User: The target is an AMP-dependent synthetase/ligase domain-containing protein from Percomorphaceae.

Target sequence: MPARTLQDLVSAAASLHPDRAAVLYDSGSGETPGSLLYREVVQLAEDLSAALLQNCSPRGGAVGLYCSDDLLVPAWILGILQSSAAYVPLDPEAPGLLTARVMSQCGLKYCAVKRDLVQINITFIP

Starting minibinder: MEIEIDEEGDDEKGAYVLVLYSPKSSGRRYELELYDLSKKEAKEVAKKVVKKFLNFPYVKVYRKS

Modelled complex:
Amino acid sequence: MPARTLQDLVSAAASLHPDRAAVLYDSGSGETPGSLLYREVVQLAEDLSAALLQNCSPRGGAVGLYCSDDLLVPAWILGILQSSAAYVPLDPEAPGLLTARVMSQCGLKYCAVKRDLVQINITFIP
Amino acid sequence: MEIEIDEEGDDEKGAYVLVLYSPKSSGRRYELELYDLSKKEAKEVAKKVVKKFLNFPYVKVYRKS
Repeated sequence: MPARTLQDLVSAAASLHPDRAAVLYDSGSGETPGSLLYREVVQLAEDLSAALLQNCSPRGGAVGLYCSDDLLVPAWILGILQSSAAYVPLDPEAPGLLTARVMSQCGLKYCAVKRDLVQINITFIP
Repeated sequence: MEIEIDEEGDDEKGAYVLVLYSPKSSGRRYELELYDLSKKEAKEVAKKVVKKFLNFPYVKVYRKS
């Protein structure tokens, strides 16, 4: 069978099971794990991919994701991959000098930055 | 990057859970549920996840009963 991308597999599962849990996230705090349904994962990924394609030239390049671990992270990673860019994690809790070195070494042109609990913005890196 | 498949079985298609462990914090993890996969296909998906989700160097795969 032809190899499918991870994004294709998730989209296919969402077509069959849109209301099943696709992502569970356990913060390790003892709290009840959060969950995303397949339709929510697909929507978040599509929204980020569309924003990247409309505002940048992500194909063939790298896009950073600047946020702490979060329930939405797998969906955002899938969105970056869907735009045909490589994903580069950036840790907001890391020292700024280390973050700047990662940005430089990876040649990052764009960064998706978590703005609030549910919204992510794209910032250009000059 | 390492992949652990903690199951016995055959190539029948089924549902699989991929557990992604974060190296930054003890206990933090994601679980991804995928459907209509054979064991061989689930292993290939796990390889893709490890390569694409760079902050998760370990993926454990098990068949959802």

Expert: Every structure and binding effect here is a model's prediction, presumably a reasonable guess, but not a measurement.

User: With the starting design as the template, what does L32H/Y35Q do?

Expert: Computed binding goes down. Both positions lie in the binder's third strand, where Leu32 rests against the target's Val23 and Pro74, and Tyr35 against the target's His17, Arg20 and Tyr38. The mutant has no reliably predicted placement, so its contacts are unknown. A polar ring in a greasy spot and the loss of an aromatic ring could each be costly.

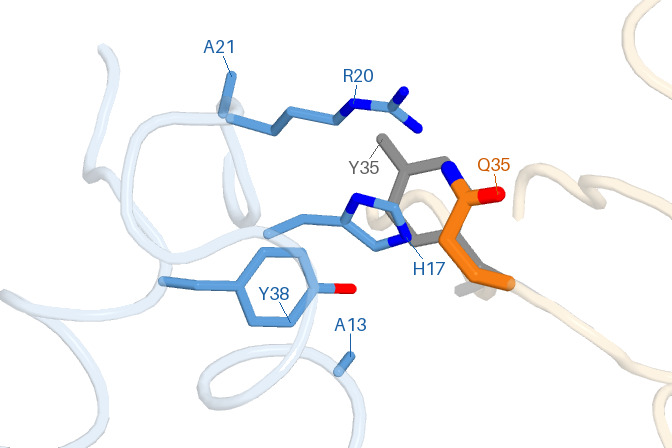
Y35Q is overlaid on the template's pose near target His17, Arg20 and Tyr38, with the old side chain gray, the new one orange and target residues blue. Here and below, any dashes link polar atoms that lie close in one sampled model; a bond that most other predictions lack is treated as absent in the text.

User: What about E33I, in the same strand?

Expert: Computed binding goes up sharply, and this mutant becomes the template. The binder's Glu33 uses its backbone to hydrogen-bond with target Ala22 and Tyr38. Ile33 keeps both bonds and adds packing against target Ala21 and Leu24. The likely benefit is that a branched hydrocarbon covers this nonpolar patch better than a carboxylate can.

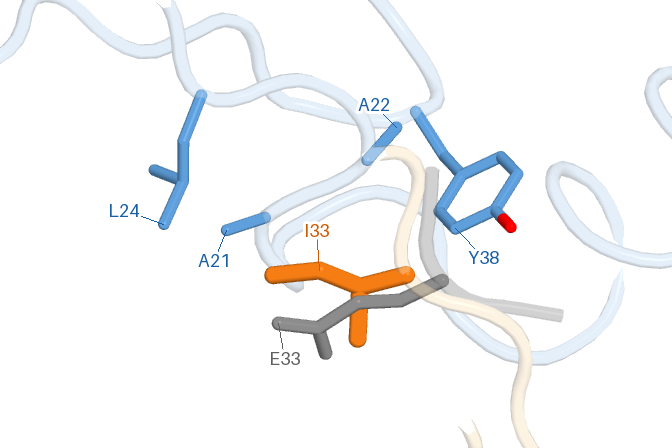
E33I is shown with target Ala21, Ala22, Leu24 and Tyr38.

User: How does E31P/L54I fare?

Expert: It sends computed binding far down. In the template, Glu31 pairs backbone to backbone with target Leu24, while the binder's loop residue Leu54 only grazes target Tyr87 and Pro89. The mutant cannot be placed with confidence. Proline has no amide hydrogen and fits strands poorly, so broken pairing is a plausible cause, though the two edits are not separated.

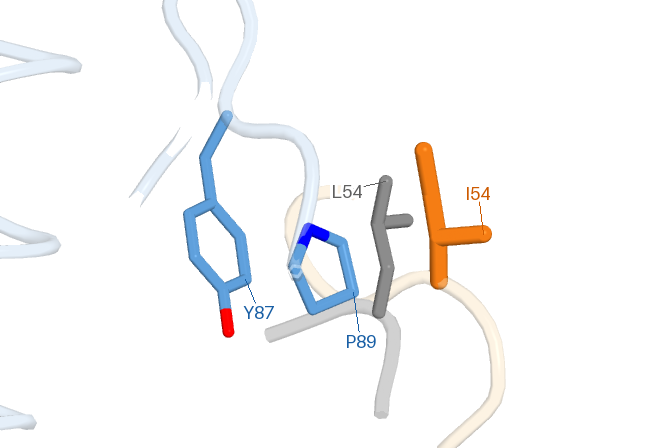
L54I is overlaid on the template's pose beside target Tyr87 and Pro89.

User: And R28F/Y35N?

Expert: Computed binding drops steeply. The binder's loop residue Arg28 lies against target Ser27, and its Tyr35 contacts target His17, Arg20 and Tyr38 while hydrogen-bonding to the backbone of Ala21. No dependable complex emerges for the mutant. Asparagine is probably too small to replace the ring, but losing the arginine may matter too.

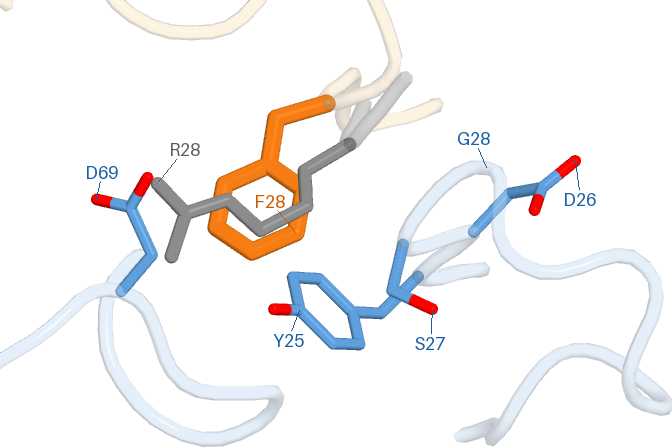
R28F appears with target Asp26, Ser27, Gly28 and Asp69.

User: What happens with R29F?

Expert: Computed binding holds about level, so the template stays. Arg29, in the binder's third strand, pairs with the backbone of target Asp26. Phe29 keeps that bond and also leans on Asp26, to no evident benefit. This position seems to work mainly through its backbone.

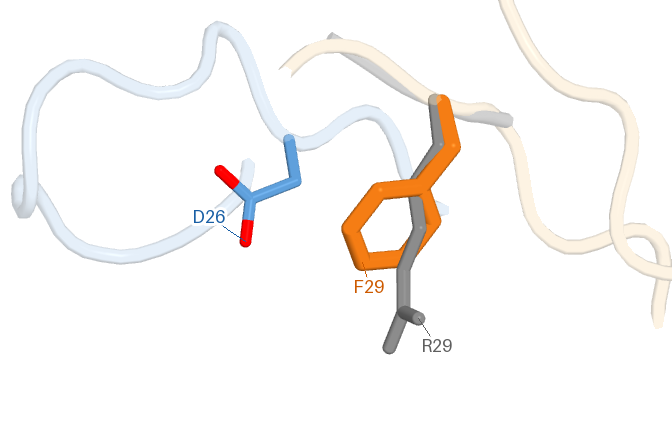
R29F is shown beside target Asp26.

User: What does N55K do?

Expert: It leaves computed binding essentially unchanged. The binder's loop residue Asn55 hydrogen-bonds to target Tyr87 and touches both that ring and Pro89. Lys55 retains only the Pro89 contact, and binder Lys48 loses touch with target Leu9. The lost contacts appear to be dispensable.

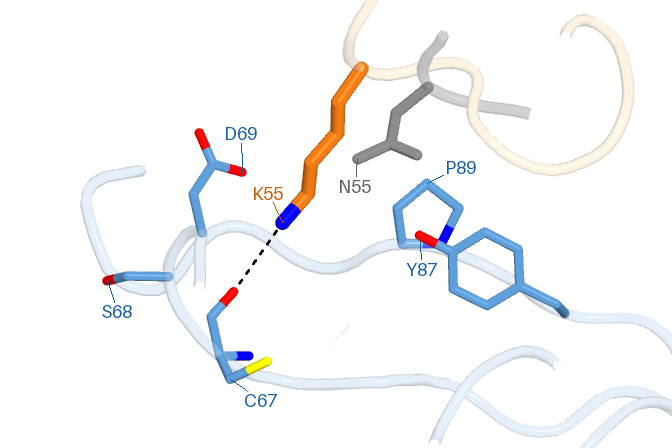
N55K is drawn with target Asp69, Tyr87 and Pro89.

User: How about I33D?

Expert: Computed binding falls, so the template keeps Ile33. Aspartate preserves the backbone bonds to target Ala22 and Tyr38 but gives up the packing against Ala21 and Leu24. Elsewhere, binder Phe53 parts from target Leu78, and binder Asn55 loses its bond to target Tyr87. Both acidic residues do worse here than isoleucine, which supports the value of covering the nonpolar patch.

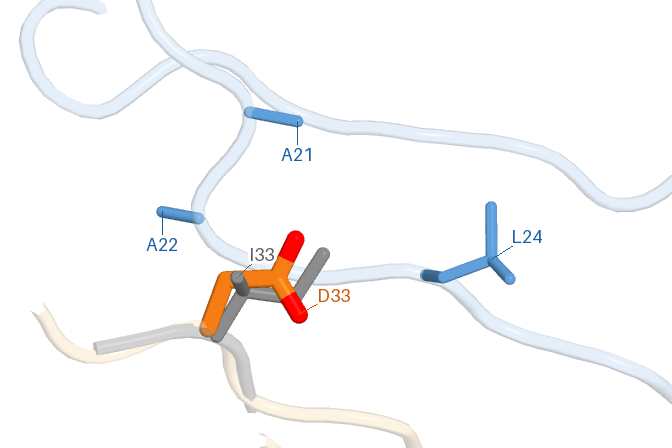
I33D appears with target Ala21, Ala22 and Leu24.

User: What comes of L32M/I33M?

Expert: There is little change in computed binding. Binder Met32 gives up leucine's contacts with target Val23 and Pro74 and just brushes Ala22. Binder Met33 keeps the backbone bonds and lies against target Ala21 and Ala22, though no longer Leu24. Staying hydrophobic may be enough for this pair, even as the contacts shift.

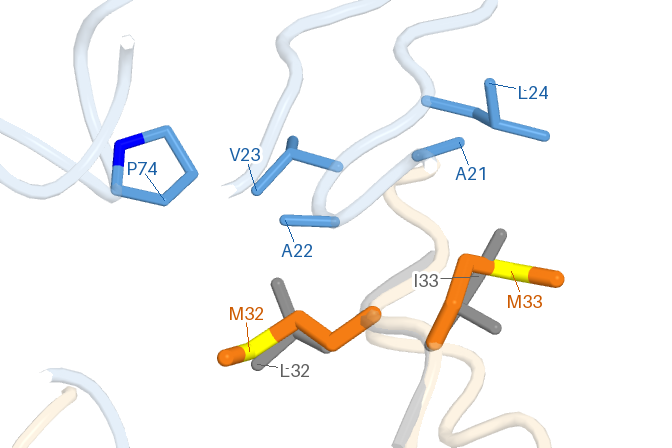
L32M/I33M is shown with target Ala21, Ala22, Val23, Leu24 and Pro74.

User: And R29F/V45A?

Expert: Computed binding stays about where it is. Binder Phe29 again keeps the backbone bond to target Asp26 and rests against it. In the binder's helix, Val45 only skims target Leu6 and Leu9, as does Ala45, so there is presumably little to lose. Binder Leu54 gains contact with target Pro89, while contacts with target Val23 and Leu9 lapse elsewhere.

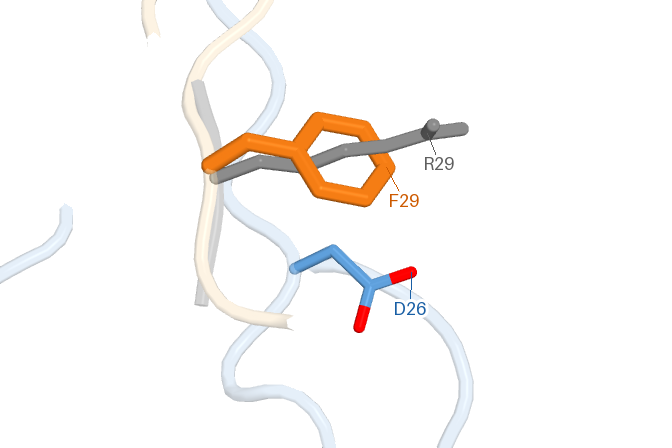
R29F is drawn next to target Asp26.

User: What does R29N give?

Expert: Much the same computed binding. Binder Asn29 makes the backbone bond to target Asp26 just as arginine does. Charged, aromatic and small polar side chains all serve, as expected if the main chain does the work.

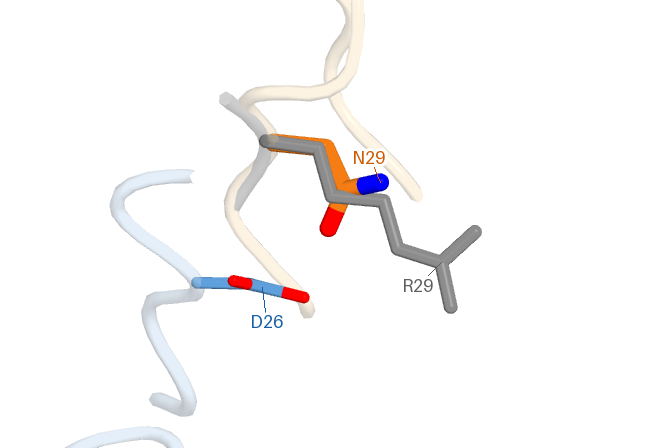
R29N appears beside target Asp26.

User: How does E31I/V45G turn out?

Expert: Computed binding goes down. Like glutamate, binder Ile31 pairs with and lies against target Leu24. Binder Gly45 still grazes target Leu9 but no longer Leu6. Elsewhere the binder gains a salt bridge to target Asp26 and a contact with Thr5, but its Tyr35, Lys48 and Asn55 lose links to target Ala21, Leu9 and Pro89, respectively. Glycine may loosen the helix where alanine does not, although a cost from E31I cannot be excluded.

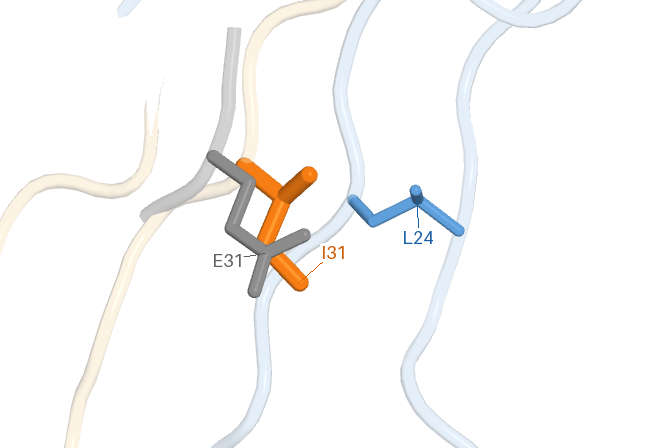
E31I is shown with target Leu24.

User: What about K48E/V61I?

Expert: Computed binding hardly moves. Lys48, in the binder's helix, hydrogen-bonds to the backbone of target Arg4 and touches Leu6 and Leu9. Glu48 bonds instead to the backbone of target Leu6 and touches Thr5 and Leu6, apparently an even trade amid other small shifts nearby. Position 61, in the binder's fourth strand, has no lasting target contact with either side chain.

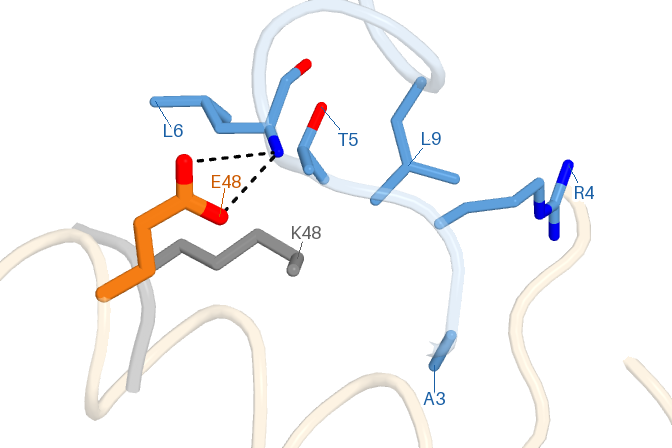
K48E is drawn with target Arg4, Thr5, Leu6 and Leu9.

User: And I33K/L34M?

Expert: This mutant roughly matches the template in computed binding. Binder Lys33 keeps the backbone bonds and lies across target Ala21, Ala22 and Leu24, so its long hydrocarbon stem probably stands in for isoleucine. The neighbouring binder position 34 makes only glancing contact with target Tyr38, whether leucine or methionine.

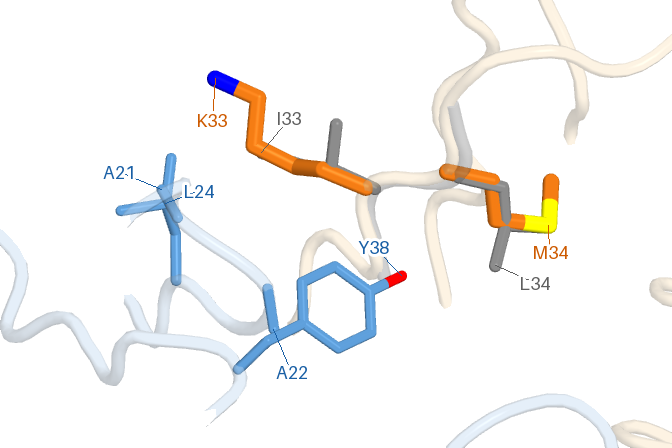
I33K/L34M appears with target Ala21, Ala22, Leu24 and Tyr38.

User: What does F53H/L54F do?

Expert: Computed binding remains about even. In the loop after the binder's helix, Phe53 contacts target Leu6, Pro74, Ile77 and Leu78, whereas His53 reaches Ile77 and Leu81. Binder Leu54 skims target Tyr87 and Pro89, whereas Phe54 settles on Pro74 and Ile77. The new phenylalanine may take over part of the old one's job, though contacts also shift elsewhere.

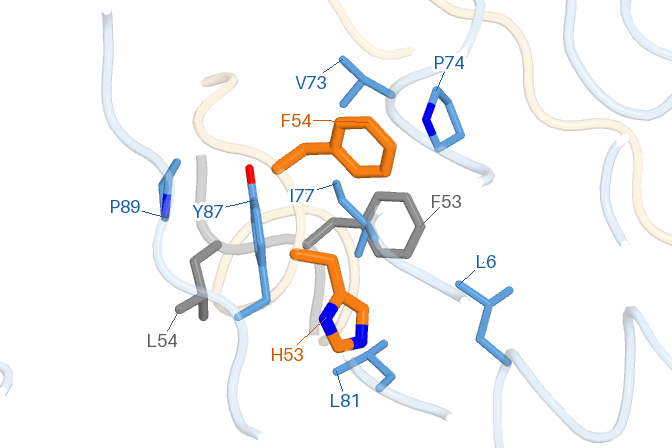
F53H/L54F is shown with target Leu6, Pro74, Ile77, Leu81, Tyr87 and Pro89.

User: How about R29L/Y35H?

Expert: No real shift in computed binding follows. Binder Leu29 preserves the backbone bond to target Asp26 and adds contact with Asp69. Binder His35 sits against target His17, Arg20 and Tyr38 as tyrosine does, hydrogen-bonding to Arg20 in place of Ala21. A flat ring may be what counts, since the mutants with glutamine or asparagine here do worse, although each carries a second edit.

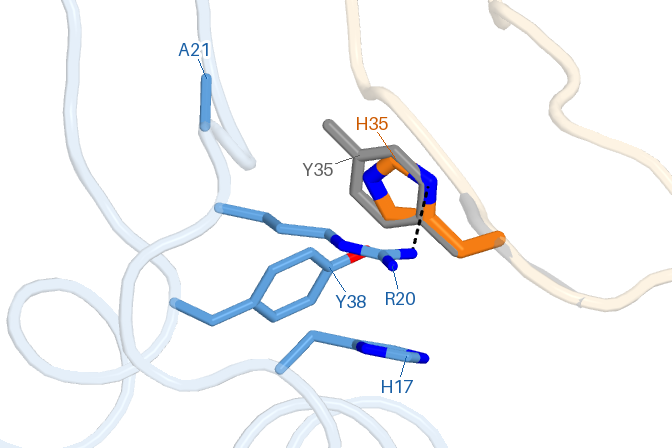
Y35H is drawn with target His17, Arg20, Ala21 and Tyr38.

User: What happens with E44R/K52L?

Expert: Computed binding goes up by a wide margin, and both edits join E33I in the template. Both sit in the binder's helix. Glu44 has no steady partner on the target, whereas Arg44 reaches target Ala3 and hydrogen-bonds to the backbone of Arg4. Binder Lys52 touches target Leu81, whereas Leu52 nestles against target Ile77 and Tyr87, with a bond from its own backbone to that tyrosine.

Leucine plausibly suits this hydrophobic surface, and arginine's reach may secure the target's N-terminal stretch, but neither edit can be credited alone. Among other shifts, binder Arg28 gains a salt bridge to target Asp69, and binder Asp36 exchanges a bond to target His17 for one to Arg4.

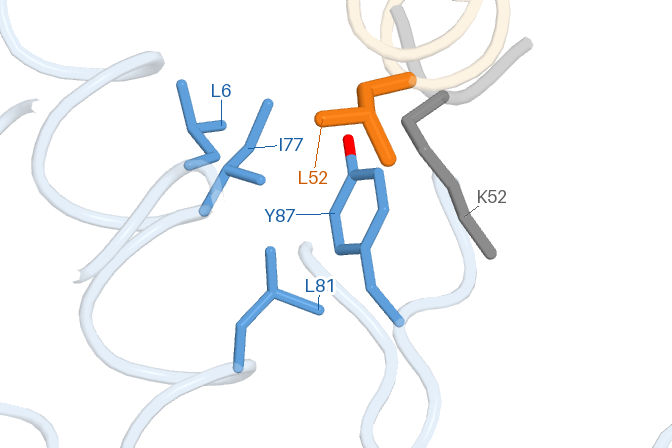
K52L is shown with target Leu6, Ile77, Leu81 and Tyr87, the old binder overlaid on the new pose.

User: On that template, what does V45M do?

Expert: Computed binding is about the same. Met45, in the binder's helix, makes fuller contact with target Leu6 and Leu9, which valine only brushes. The added packing brings no clear gain, and the contacts do not explain why.

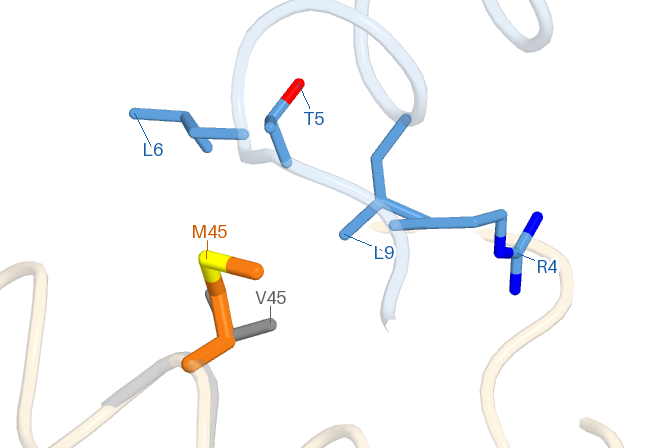
V45M appears with target Arg4, Thr5, Leu6 and Leu9.

User: And K39M/N55K?

Expert: Computed binding holds steady. Position 39 in the binder's helix has no persistent target contact before or after. Binder Asn55, which in this template hydrogen-bonds to target Asp69, gives way to a lysine forming salt bridges with target Asp91 and Glu93. Such charge pairs compete with water, which may be why the exchange yields so little.

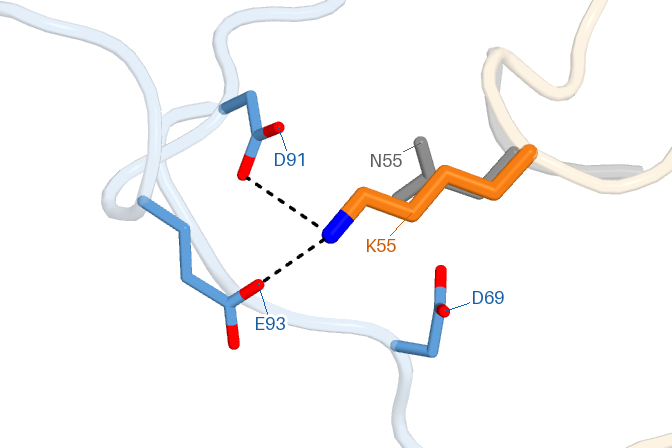
N55K is drawn with target Asp69, Asp91 and Glu93.

User: How does R29F/L54P fare?

Expert: It makes little difference to computed binding. Binder Phe29 keeps the backbone bond to target Asp26 and adds contact with it. Binder Pro54 retains leucine's contact with target Pro89 but not Asp91, and binder Ile33 picks up packing against target Ala22. The loop appears to accommodate proline.

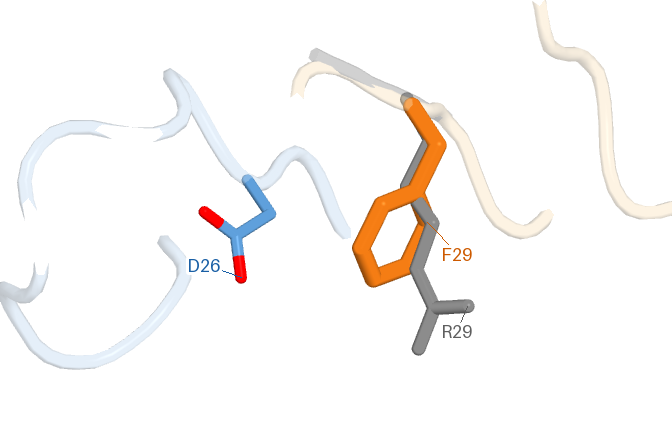
R29F is shown next to target Asp26.

User: Which design is best overall, and what does this target want from a binder?

Expert: The best is E33I/E44R/K52L, with a confidently predicted interface and computed binding far above that of the start.

Final sequence: MEIEIDEEGDDEKGAYVLVLYSPKSSGRRYELILYDLSKKEAKRVAKKVVKLFLNFPYVKVYRKS

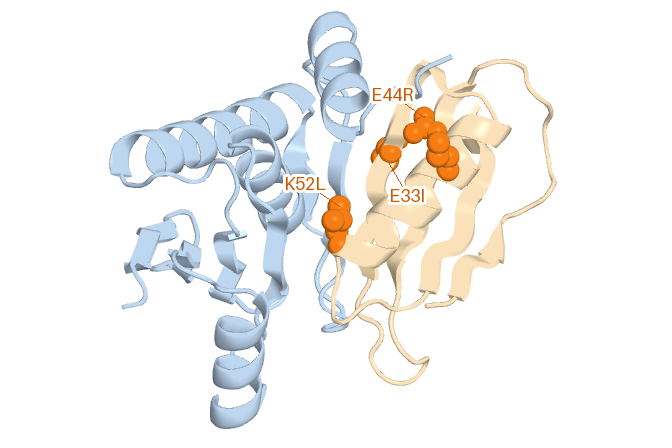
The whole final complex shows the target in pale blue and the binder in pale orange, with side chains that differ from the start as orange spheres.

The predictions favor a binder strand whose positions 29, 31 and 33 pair with the backbone of target Asp26, Leu24 and Ala22. The side chain at 29 can vary widely, while 33 does best with hydrocarbon to lay over the patch around target Ala21, from isoleucine, methionine or even lysine. Binder position 32 seems to prefer a hydrophobic residue, and 35 a ring against target His17, Arg20 and Tyr38. Binder Tyr30 contacts target Tyr25, Asp70 and Pro74, but is never varied.

In the binder's helix, the predictions favor Arg44 and Leu52 together, the former reaching target Ala3 and Arg4, the latter Ile77 and Tyr87. A phenylalanine in the following loop covers target Pro74 and Ile77, while binder positions 48, 54 and 55 tolerate the alternatives seen in otherwise unimpaired mutants.

They disfavor an acidic residue at binder position 33. Less certainly, because these edits come in pairs, they argue against proline in the pairing strand, glycine in the helix, histidine at 32, an amide side chain at 35 and phenylalanine in place of Arg28.